# Fitting a nanobody to a MIP18 family-like protein

How can a binder cover exposed aromatic and methionine side chains while also satisfying the charges and backbone groups between them? That is the problem posed by this site on a bacterial MIP18 family-like domain-containing protein. All structures and outcomes here come from computation, not measurement.

Target sequence: MEERTKEQIWELLRKVHDPELGVNIVDLGLVYDLNWKDEHITVEMTLTTTGCPMHDMIAGGVRHVLLGELGFTSVDVNVVWEPAWQPAMMSEEAKEFLGYC

Starting nanobody: QVQLQESGGGLVQAGDSLRLSCTTSGSSIIRYVMGWFRQAPGEEREFGASINIRGRTDYADSVKGRFTISRDNAKNTVYLQMNSLKAEDTAVYYCAAERPGPYDLTDDADYWGQGTQVTVSS

Co-folded model of the target and the binder:
């Protein structure tokens, strides 16, 4: 069983980007919660809009970057809508990149 | 620059209830894990309760069933409802904030309030 830290999991999640915005999902503030035990991890996350056609692609990206890493053999991605995403959830770097001030 | 201000502390009798509030300025709490720690005289600061941006709560064993944490994002406020208070609950209570990321809410949290005294007499 490999050692895991929340930081290591978050770094893997930074590899997943919103293809329209060009910003990783961690800096966008889309990842709301992580729960893991043994070989299983559940990622709770949201999307910037409820009708995003990229839903399956982003969720699939999360599964892809985590599956087989840090000892995980099972990954659930739970897309949630509460609280609704707001621009205030972005990192300062992401806000600057996207032109929010 | 998140600033946290606790209120609602005071002197109460054992068995009483008290509600603490923590109001945030400088930023919205919507992106933060919020929580409460407490420190009795001569002791280390200890975890009390936390609530994440999804509303999932966690409590220290010593307060489970008696304390309830909640958040009101519209008011930029987090609350700690303390019921069935005991003398051993006497402490300075600190509000803390940690944004979502690689960090849990721990005694290394990013932002802290000044603390509010709660004294429970028997």
């Amino acid at each position: 069983m490999e050692e895991r830290t929340k930081e290591q999991i978050w770094e893997l999640l930074r590899k997943v980007h919103d293809p329209e915005l060009g910003v990783n999902i961690v800096d966008l503030g889309l990842v709301y919660d992580l729960n893991w035990k043994d070989e299983h991890i559940t990622v709770e996350m949201t999307l910037t809009t409820t009708g995003c056609p990229m839903h399956d692609m982003i969720a699939g990206g999360v599964r892809h970057v985590l599956l087989g890493e840090l000892g995980f053999t099972s990954v659930d991605v739970n897309v949630v809508w509460e609280p609704a995403w707001q621009p205030a959830m972005m990192s300062e770097e992401a806000k600057e990149f996207l032109g929010y001030c | 620059q998140v600033q946290l201000q606790e209120s609602g502390g005071g002197l109460v009798q054992a068995g009483d209830s008290l509600r603490l509030s923590c109001t945030t300025s400088g930023s919205s709490i919507i992106r933060y894990v919020m929580g409460w720690f407490r420190q009795a005289p001569g002791e280390e600061r200890e975890f009390g309760a936390s609530i994440n941006i999804r509303g999932r709560t966690d409590y220290a064993d010593s307060v489970k069933g008696r304390f309830t944490i909640s958040r009101d994002n519209a008011k930029n406020t987090v609350y700690l409802q303390m019921n069935s208070l005991k003398a051993e609950d006497t402490a300075v209570y600190y509000c803390a904030a940690e944004r979502p990321g690689p960090y849990d809410l721990t005694d290394d949290a990013d932002y802290w309030g000044q603390g509010t005294q709660v004294t429970v007499s028997s």

Numbering is sequential along each chain rather than following an antibody scheme. Every mutation is in the binder, and each variant is made from and compared with the running best, initially the starting nanobody.

## 1. Positions 31, 56, 100 and 101

Problem: Arg31 hydrogen-bonds to the backbone of target Ala88 and Met90, Arg56 pairs with target Asp33, and Pro100 and Gly101 meet target Trp10. What follows from Arg31 to Ser, Arg56 to Leu, Pro100 to Leu and Gly101 to Ser?

Solution: The variant ranks far lower, with no reliable placement on the target. Losing two charged partners may contribute, but no single mutation can be blamed.

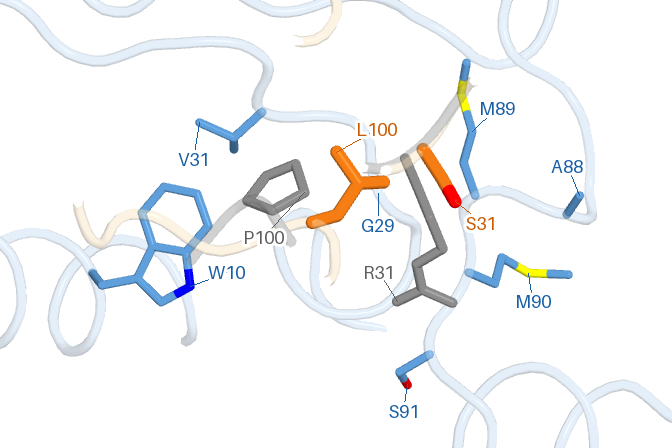
Arg31 to Ser and Pro100 to Leu near target Trp10 and Met89, with old side chains gray, new ones orange and target residues blue. These views use one predicted model apiece and draw its polar contacts as dashes; the text goes by what most predictions agree on, which may be fewer bonds.

## 2. Positions 30 and 31

Problem: Ile30 rests on target Gln86, and Arg31 lies near the like-charged target Lys95. How do Ile30 to Leu and Arg31 to Glu fare?

Solution: The ranking is about level. Leu30 only grazes the target, while Glu31 lies against target Gln86 and Met89. New contacts from binder Arg99 and Pro100 may offset the lost hydrogen bonds.

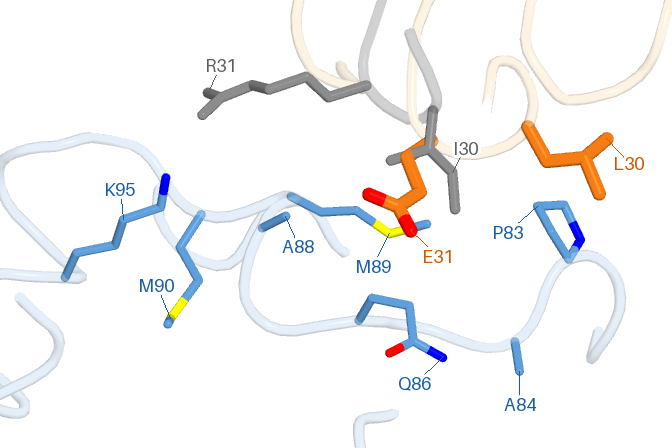
Arg31 to Glu and Ile30 to Leu near target Gln86 and Met89.

## 3. Positions 31 and 54

Problem: Arg31 touches target Ala88 and Met89, and Arg54 forms a salt bridge with target Glu44. What about Arg31 to His with Arg54 to Tyr?

Solution: This pair ranks far lower and yields no dependable pose. Neither ring reproduces arginine's reach and charge, a possible cause.

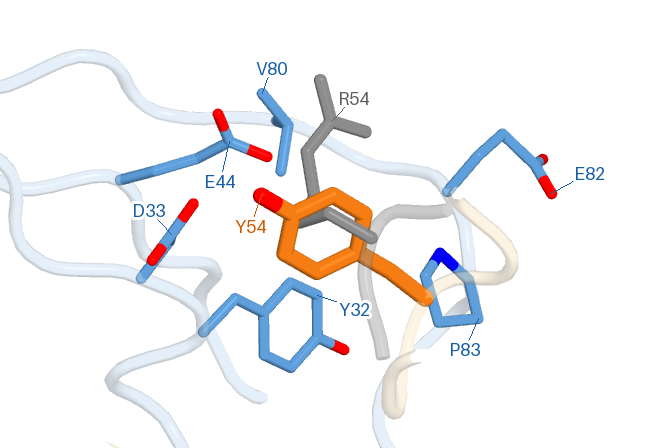
Arg54 to Tyr near target Tyr32 and Glu44.

## 4. Positions 56 and 102

Problem: Arg56 pairs with target Asp33, and Pro102 sits against target Trp10. What do Arg56 to Ser and Pro102 to Trp do?

Solution: They rank far lower, leaving the pose uncertain. Either the missing salt bridge or the added bulk could be responsible.

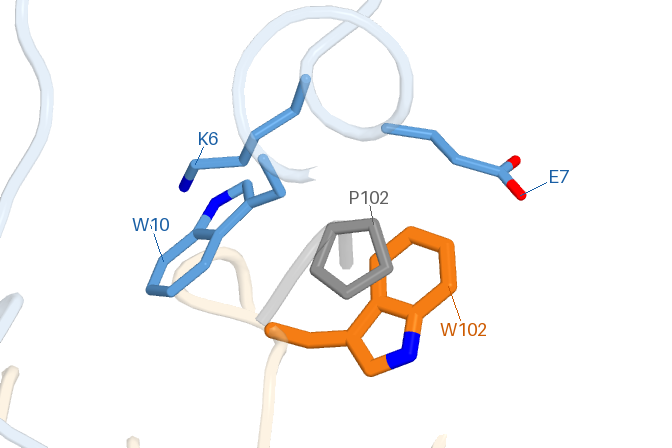
Pro102 to Trp, overlaid on the earlier pose, near target Lys6 and Trp10.

## 5. Positions 31, 53, 101 and 102

Problem: Arg31 contacts target Met89, Ile53 target Tyr32, and Gly101 and Pro102 target Trp10. How does the site take Arg31 to Ile, Ile53 to Trp, Gly101 to Leu and Pro102 to Trp?

Solution: The variant ranks far lower, without a trustworthy pose. Crowding is plausible, since three of the side chains grow.

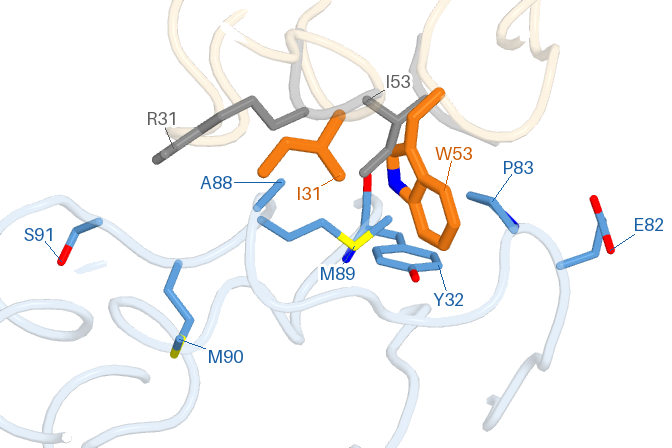
Arg31 to Ile and Ile53 to Trp, overlaid on the earlier pose, near target Tyr32 and Met89.

## 6. Position 53

Problem: Ile53 leans on target Tyr32. What happens with Ile53 to Phe?

Solution: This mutation alone ranks far lower, and no convincing complex emerges. The space probably suits a compact branched side chain better than a ring.

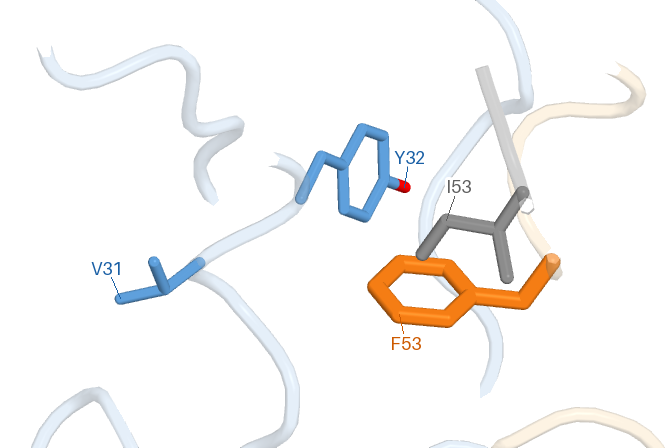
Ile53 to Phe beside target Val31 and Tyr32.

## 7. Position 54

Problem: Arg54 lies across target Tyr32 and Val80, pairs with Glu44 and hydrogen-bonds to the Glu82 backbone. What does Arg54 to Tyr do by itself?

Solution: It ranks far lower, with no settled pose. Tyrosine can pack, but presumably cannot replace a charged tip that serves two partners.

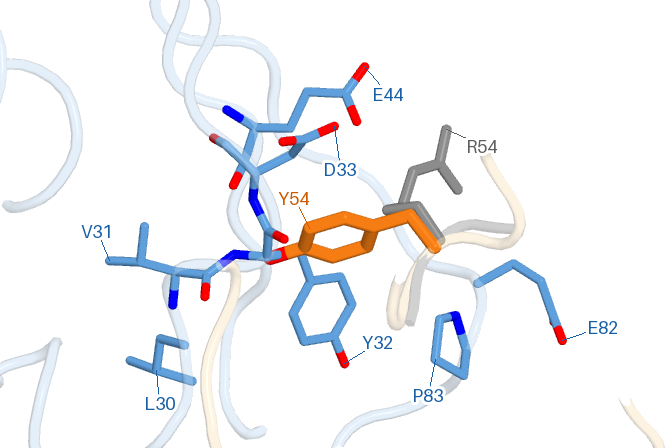
Arg54 to Tyr, overlaid on the earlier pose, near target Tyr32, Glu44 and Glu82.

## 8. Position 102

Problem: Pro102 contacts target Trp10. What is the effect of Pro102 to Asn?

Solution: The variant ranks higher and becomes the running best. The pose shifts, and Asn102 hydrogen-bonds backbone to backbone with target Leu34, touches Asn35 and Trp36, and bonds to the Trp36 backbone. Unlike proline, asparagine has a backbone NH, which may help it engage this strand. The gain comes despite binder Asn52 and Asp104 losing polar contacts.

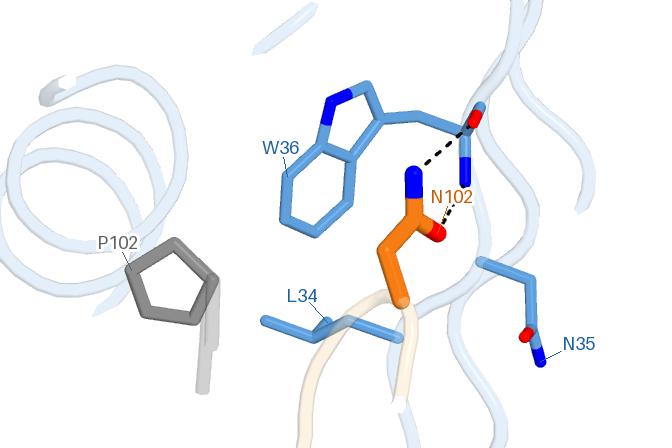
Pro102 to Asn, with the old binder overlaid on the new pose, beside target Leu34, Asn35 and Trp36.

## 9. Positions 28, 54, 98 and 101

Problem: Ser28 grazes target Ala88, Arg54 and Glu98 pair with target Glu44 and Lys6, and Gly101 skims target Leu34. What comes of Ser28 to Thr, Arg54 to Ser, Glu98 to Tyr and Gly101 to Arg?

Solution: The combination ranks lower, in a shifted pose. Ser54 hydrogen-bonds to target Glu44, but both salt bridges disappear, and Arg101 approaches target Arg14. Poorer charge matching is a likely cause.

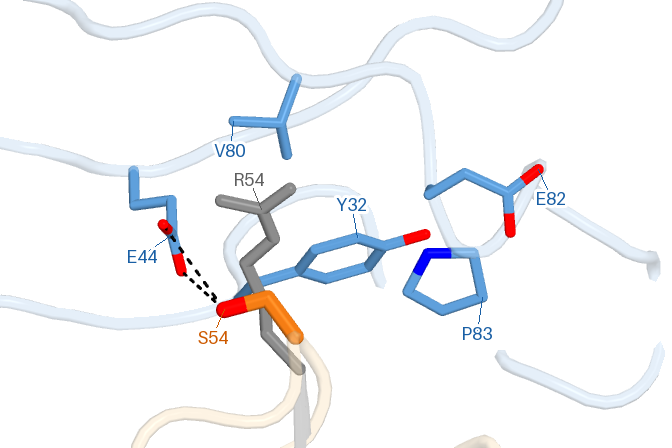
Arg54 to Ser near target Tyr32 and Glu44.

## 10. Positions 30 and 102

Problem: Ile30 touches target Gln86, Ala88 and Met89, while Asn102 follows target Leu34 to Trp36. How do Ile30 to Leu and Asn102 to Asp compare?

Solution: Together they rank far higher and become the running best. Leu30 keeps target Gln86 and Met89, and Asp102 keeps the Leu34 backbone bond and Trp36 packing. These contacts do not explain the gain, and neither mutation can take sole credit.

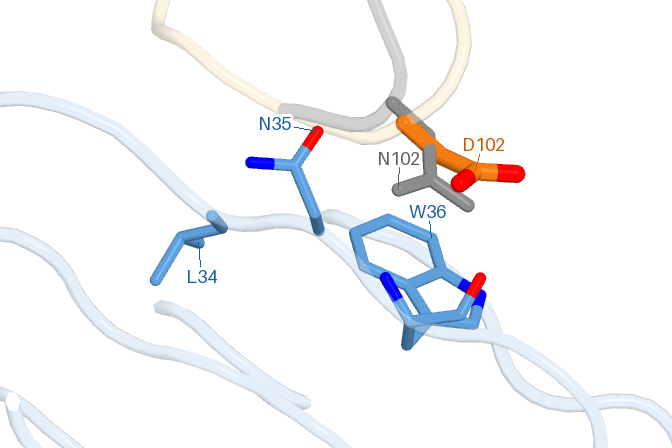
Asn102 to Asp beside target Leu34, Asn35 and Trp36.

## 11. Positions 52, 103, 104 and 107

Problem: Asn52 and Asp104 lie near target Asp33, while Tyr103 and Asp107 make no lasting contact. What about Asn52 to Ser, Tyr103 to Glu, Asp104 to Gly and Asp107 to Glu?

Solution: The set ranks higher, and all four carry forward. None of the new residues holds a steady contact. Binder Ile53 gains target Pro83, while binder Asp102 loses its bond to target Leu34. Relieving repulsion from target Asp33 may help, though that mutation is not tested alone.

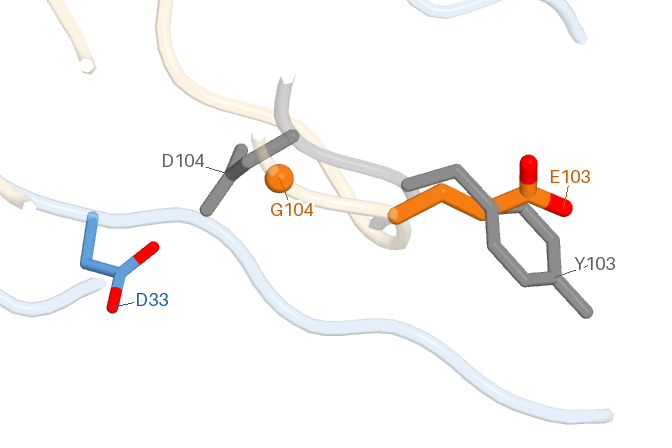
Tyr103 to Glu and Asp104 to Gly, with target Asp33.

## 12. Positions 53, 56, 101 and 102

Problem: Ile53 touches target Tyr32 and Pro83, Arg56 pairs with target Asp33 and Glu44, and Gly101 and Asp102 lie by target Trp36. What follows from Ile53 to Thr, Arg56 to Met, Gly101 to Phe and Asp102 to Ser?

Solution: The result ranks far lower. Thr53, Phe101 and Ser102 all make new hydrogen bonds, but Met56 finds no partner and binder Arg54 loses target Val80 and Glu82. The additions apparently cannot repay those losses.

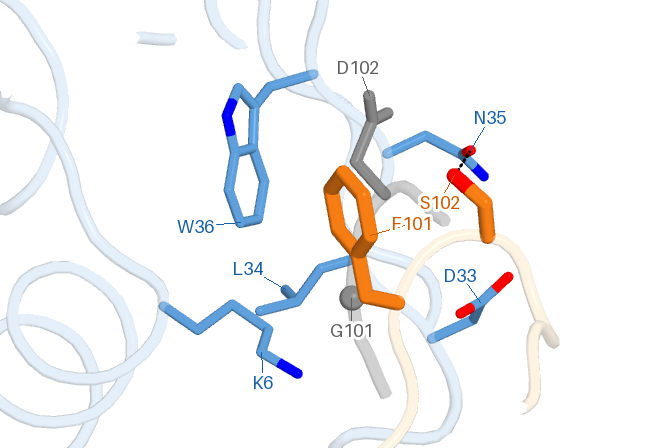
Gly101 to Phe and Asp102 to Ser near target Lys6 and Asp33 through Trp36.

## 13. Positions 26, 28, 54 and 102

Problem: Gly26 and Ser28 brush target Glu92 and Ala88, Arg54 pairs with target Glu44, and Asp102 contacts target Trp36. How do Gly26 to Ile, Ser28 to Glu, Arg54 to Lys and Asp102 to Ser fare?

Solution: They rank far lower. Lys54 keeps the salt bridge but loses arginine's other contacts, Glu28 nears target Glu93, and binder Arg31 stops packing on target Met89 through Ser91. Any of these could contribute.

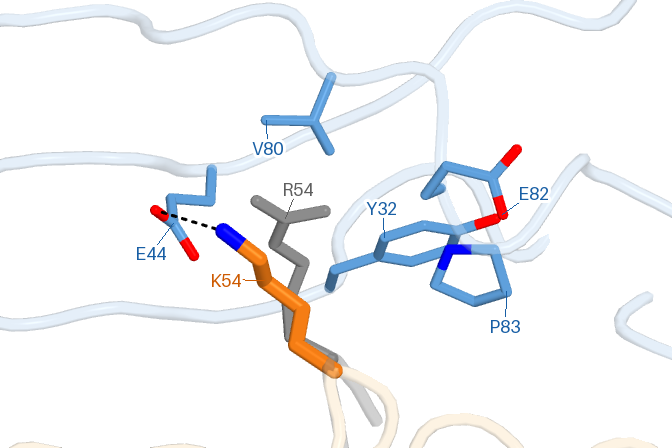
Arg54 to Lys near target Tyr32, Glu44 and Val80.

## 14. Position 99

Problem: Arg99 touches target Trp10, and its backbone hydrogen-bonds to target Lys6. What does Arg99 to Ser change?

Solution: The ranking is essentially unchanged. Ser99 keeps both contacts, suggesting that the long charged side chain adds little.

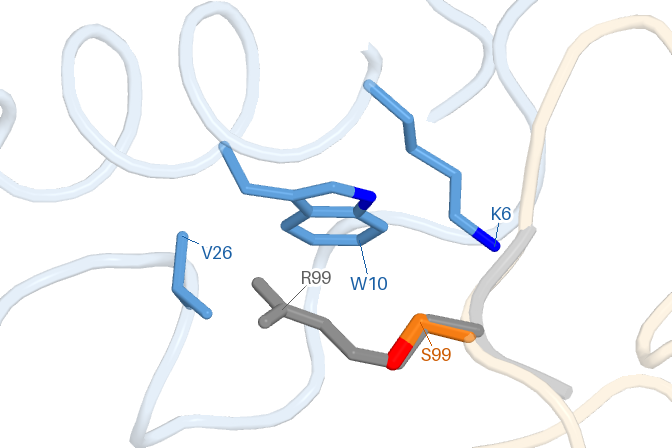
Arg99 to Ser near target Lys6 and Trp10.

## 15. Position 99

Problem: With Arg99 still against target Lys6 and Trp10, what about Arg99 to Ile?

Solution: It ranks about the same. Ile99 retains both contacts and adds packing on target Lys6, while binder Pro100 loses target Asp33. The backbone seems to matter more than the side chain here.

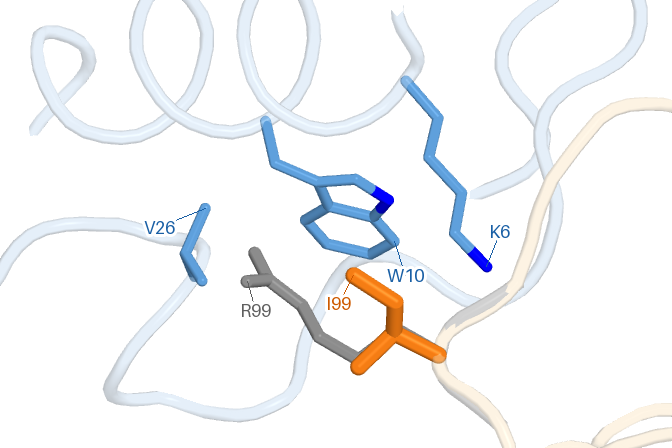
Arg99 to Ile near target Lys6 and Trp10.

## 16. Positions 102 and 103

Problem: Asp102 touches target Trp36 and bonds to its backbone, while Glu103 has no steady partner. What do Asp102 to Leu and Glu103 to Tyr bring?

Solution: The variant roughly ties with the running best, which stays. Leu102 rests on target Asn35 and Trp36, and Tyr103 reaches target Glu2. Packing may compensate for the lost hydrogen bond.

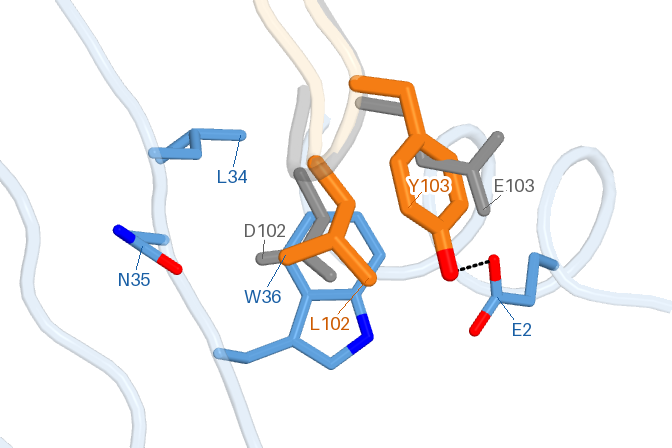
Asp102 to Leu and Glu103 to Tyr near target Glu2, Asn35 and Trp36.

## 17. Positions 28 and 101

Problem: Ser28 grazes target Ala88 and Met89, and Gly101 skims target Lys6, Asp33, Leu34 and Trp36. What happens with Ser28 to Thr and Gly101 to Met?

Solution: The pair ranks far lower. Both new side chains pack against the target, yet binder Arg56 loses both salt bridges. Added bulk may push the neighboring loop out of place.

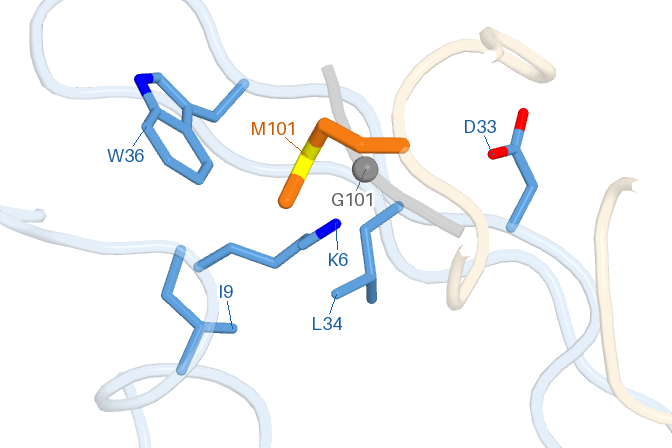
Gly101 to Met near target Lys6, Leu34 and Trp36.

## 18. Position 31

Problem: Arg31 hydrogen-bonds to the backbone of target Val26 and Met89 and lies along Met89 through Ser91. What is the effect of Arg31 to Phe?

Solution: The variant ranks far lower. Phe31 makes only glancing contacts. Since glutamate was tolerated in an earlier pairing, the likely loss is a flexible polar side chain rather than positive charge as such.

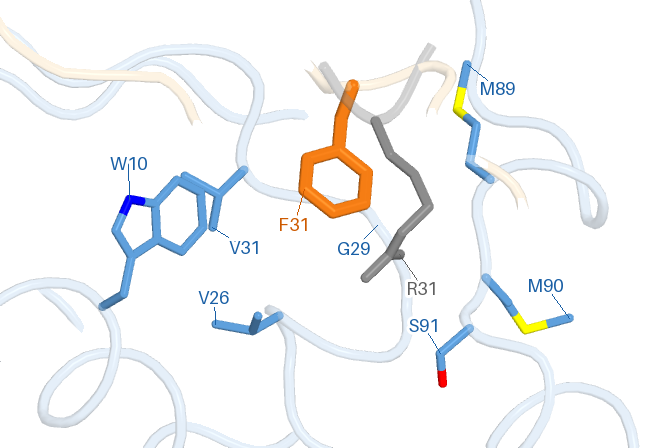
Arg31 to Phe near target Val26, Met89 and Ser91.

## 19. Position 100

Problem: Pro100 sits against target Trp10, Tyr32 and Asp33, with a backbone hydrogen bond to Trp10. What does Pro100 to Gly do?

Solution: It ranks far lower, and the pose becomes unreliable. Glycine probably removes both packing surface and loop stiffness.

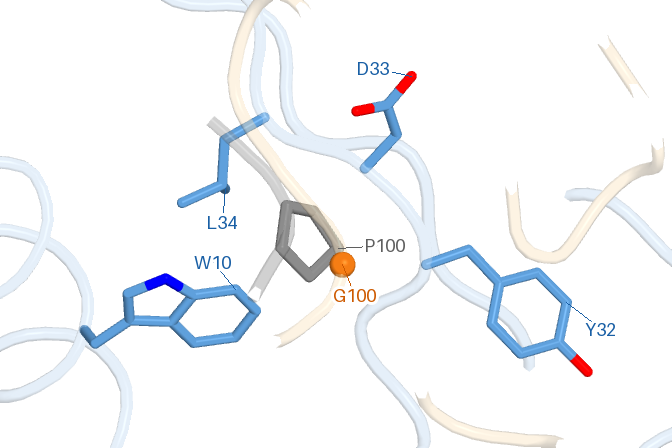
Pro100 to Gly near target Trp10, Tyr32 and Asp33.

## What this target wants

The overall best is variant 11, which ranks far higher than the start and has a confidently predicted interface. It carries Leu30, Ser52, Asp102, Glu103, Gly104 and Glu107.

Final nanobody: QVQLQESGGGLVQAGDSLRLSCTTSGSSILRYVMGWFRQAPGEEREFGASISIRGRTDYADSVKGRFTISRDNAKNTVYLQMNSLKAEDTAVYYCAAERPGDEGLTEDADYWGQGTQVTVSS

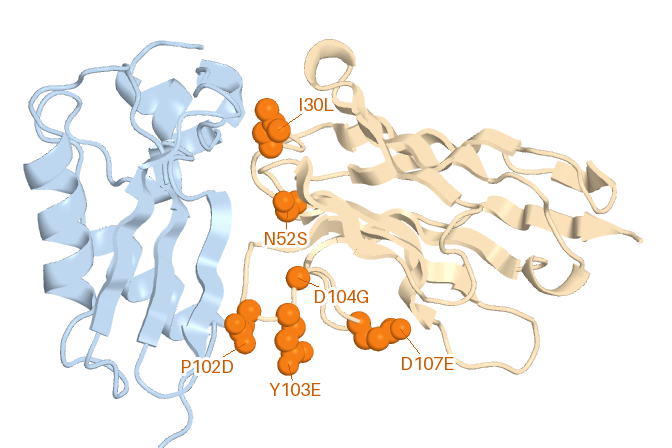
The final complex, with the target pale blue, the binder pale orange and side chains that differ from the start as orange spheres.

The predictions favor binder Arg31 against the target backbone near Met89, with Leu30 alongside, and a compact Ile53 on target Tyr32. They favor binder Arg54 and Arg56 facing target Glu44 and Asp33, and binder Glu98 facing target Lys6, although Arg56 and Glu98 are never mutated alone.

In CDR3, they favor Pro100 on target Trp10 and a non-proline residue such as Asp102 beside target Trp36, while binder position 99 accepts varied side chains. They disfavor aromatic rings at binder positions 31, 53 and 54, and glycine at 100. Enlarging binder Gly101 or placing an acid near target Asp33 also looks unwise, though that evidence comes only from combined mutations.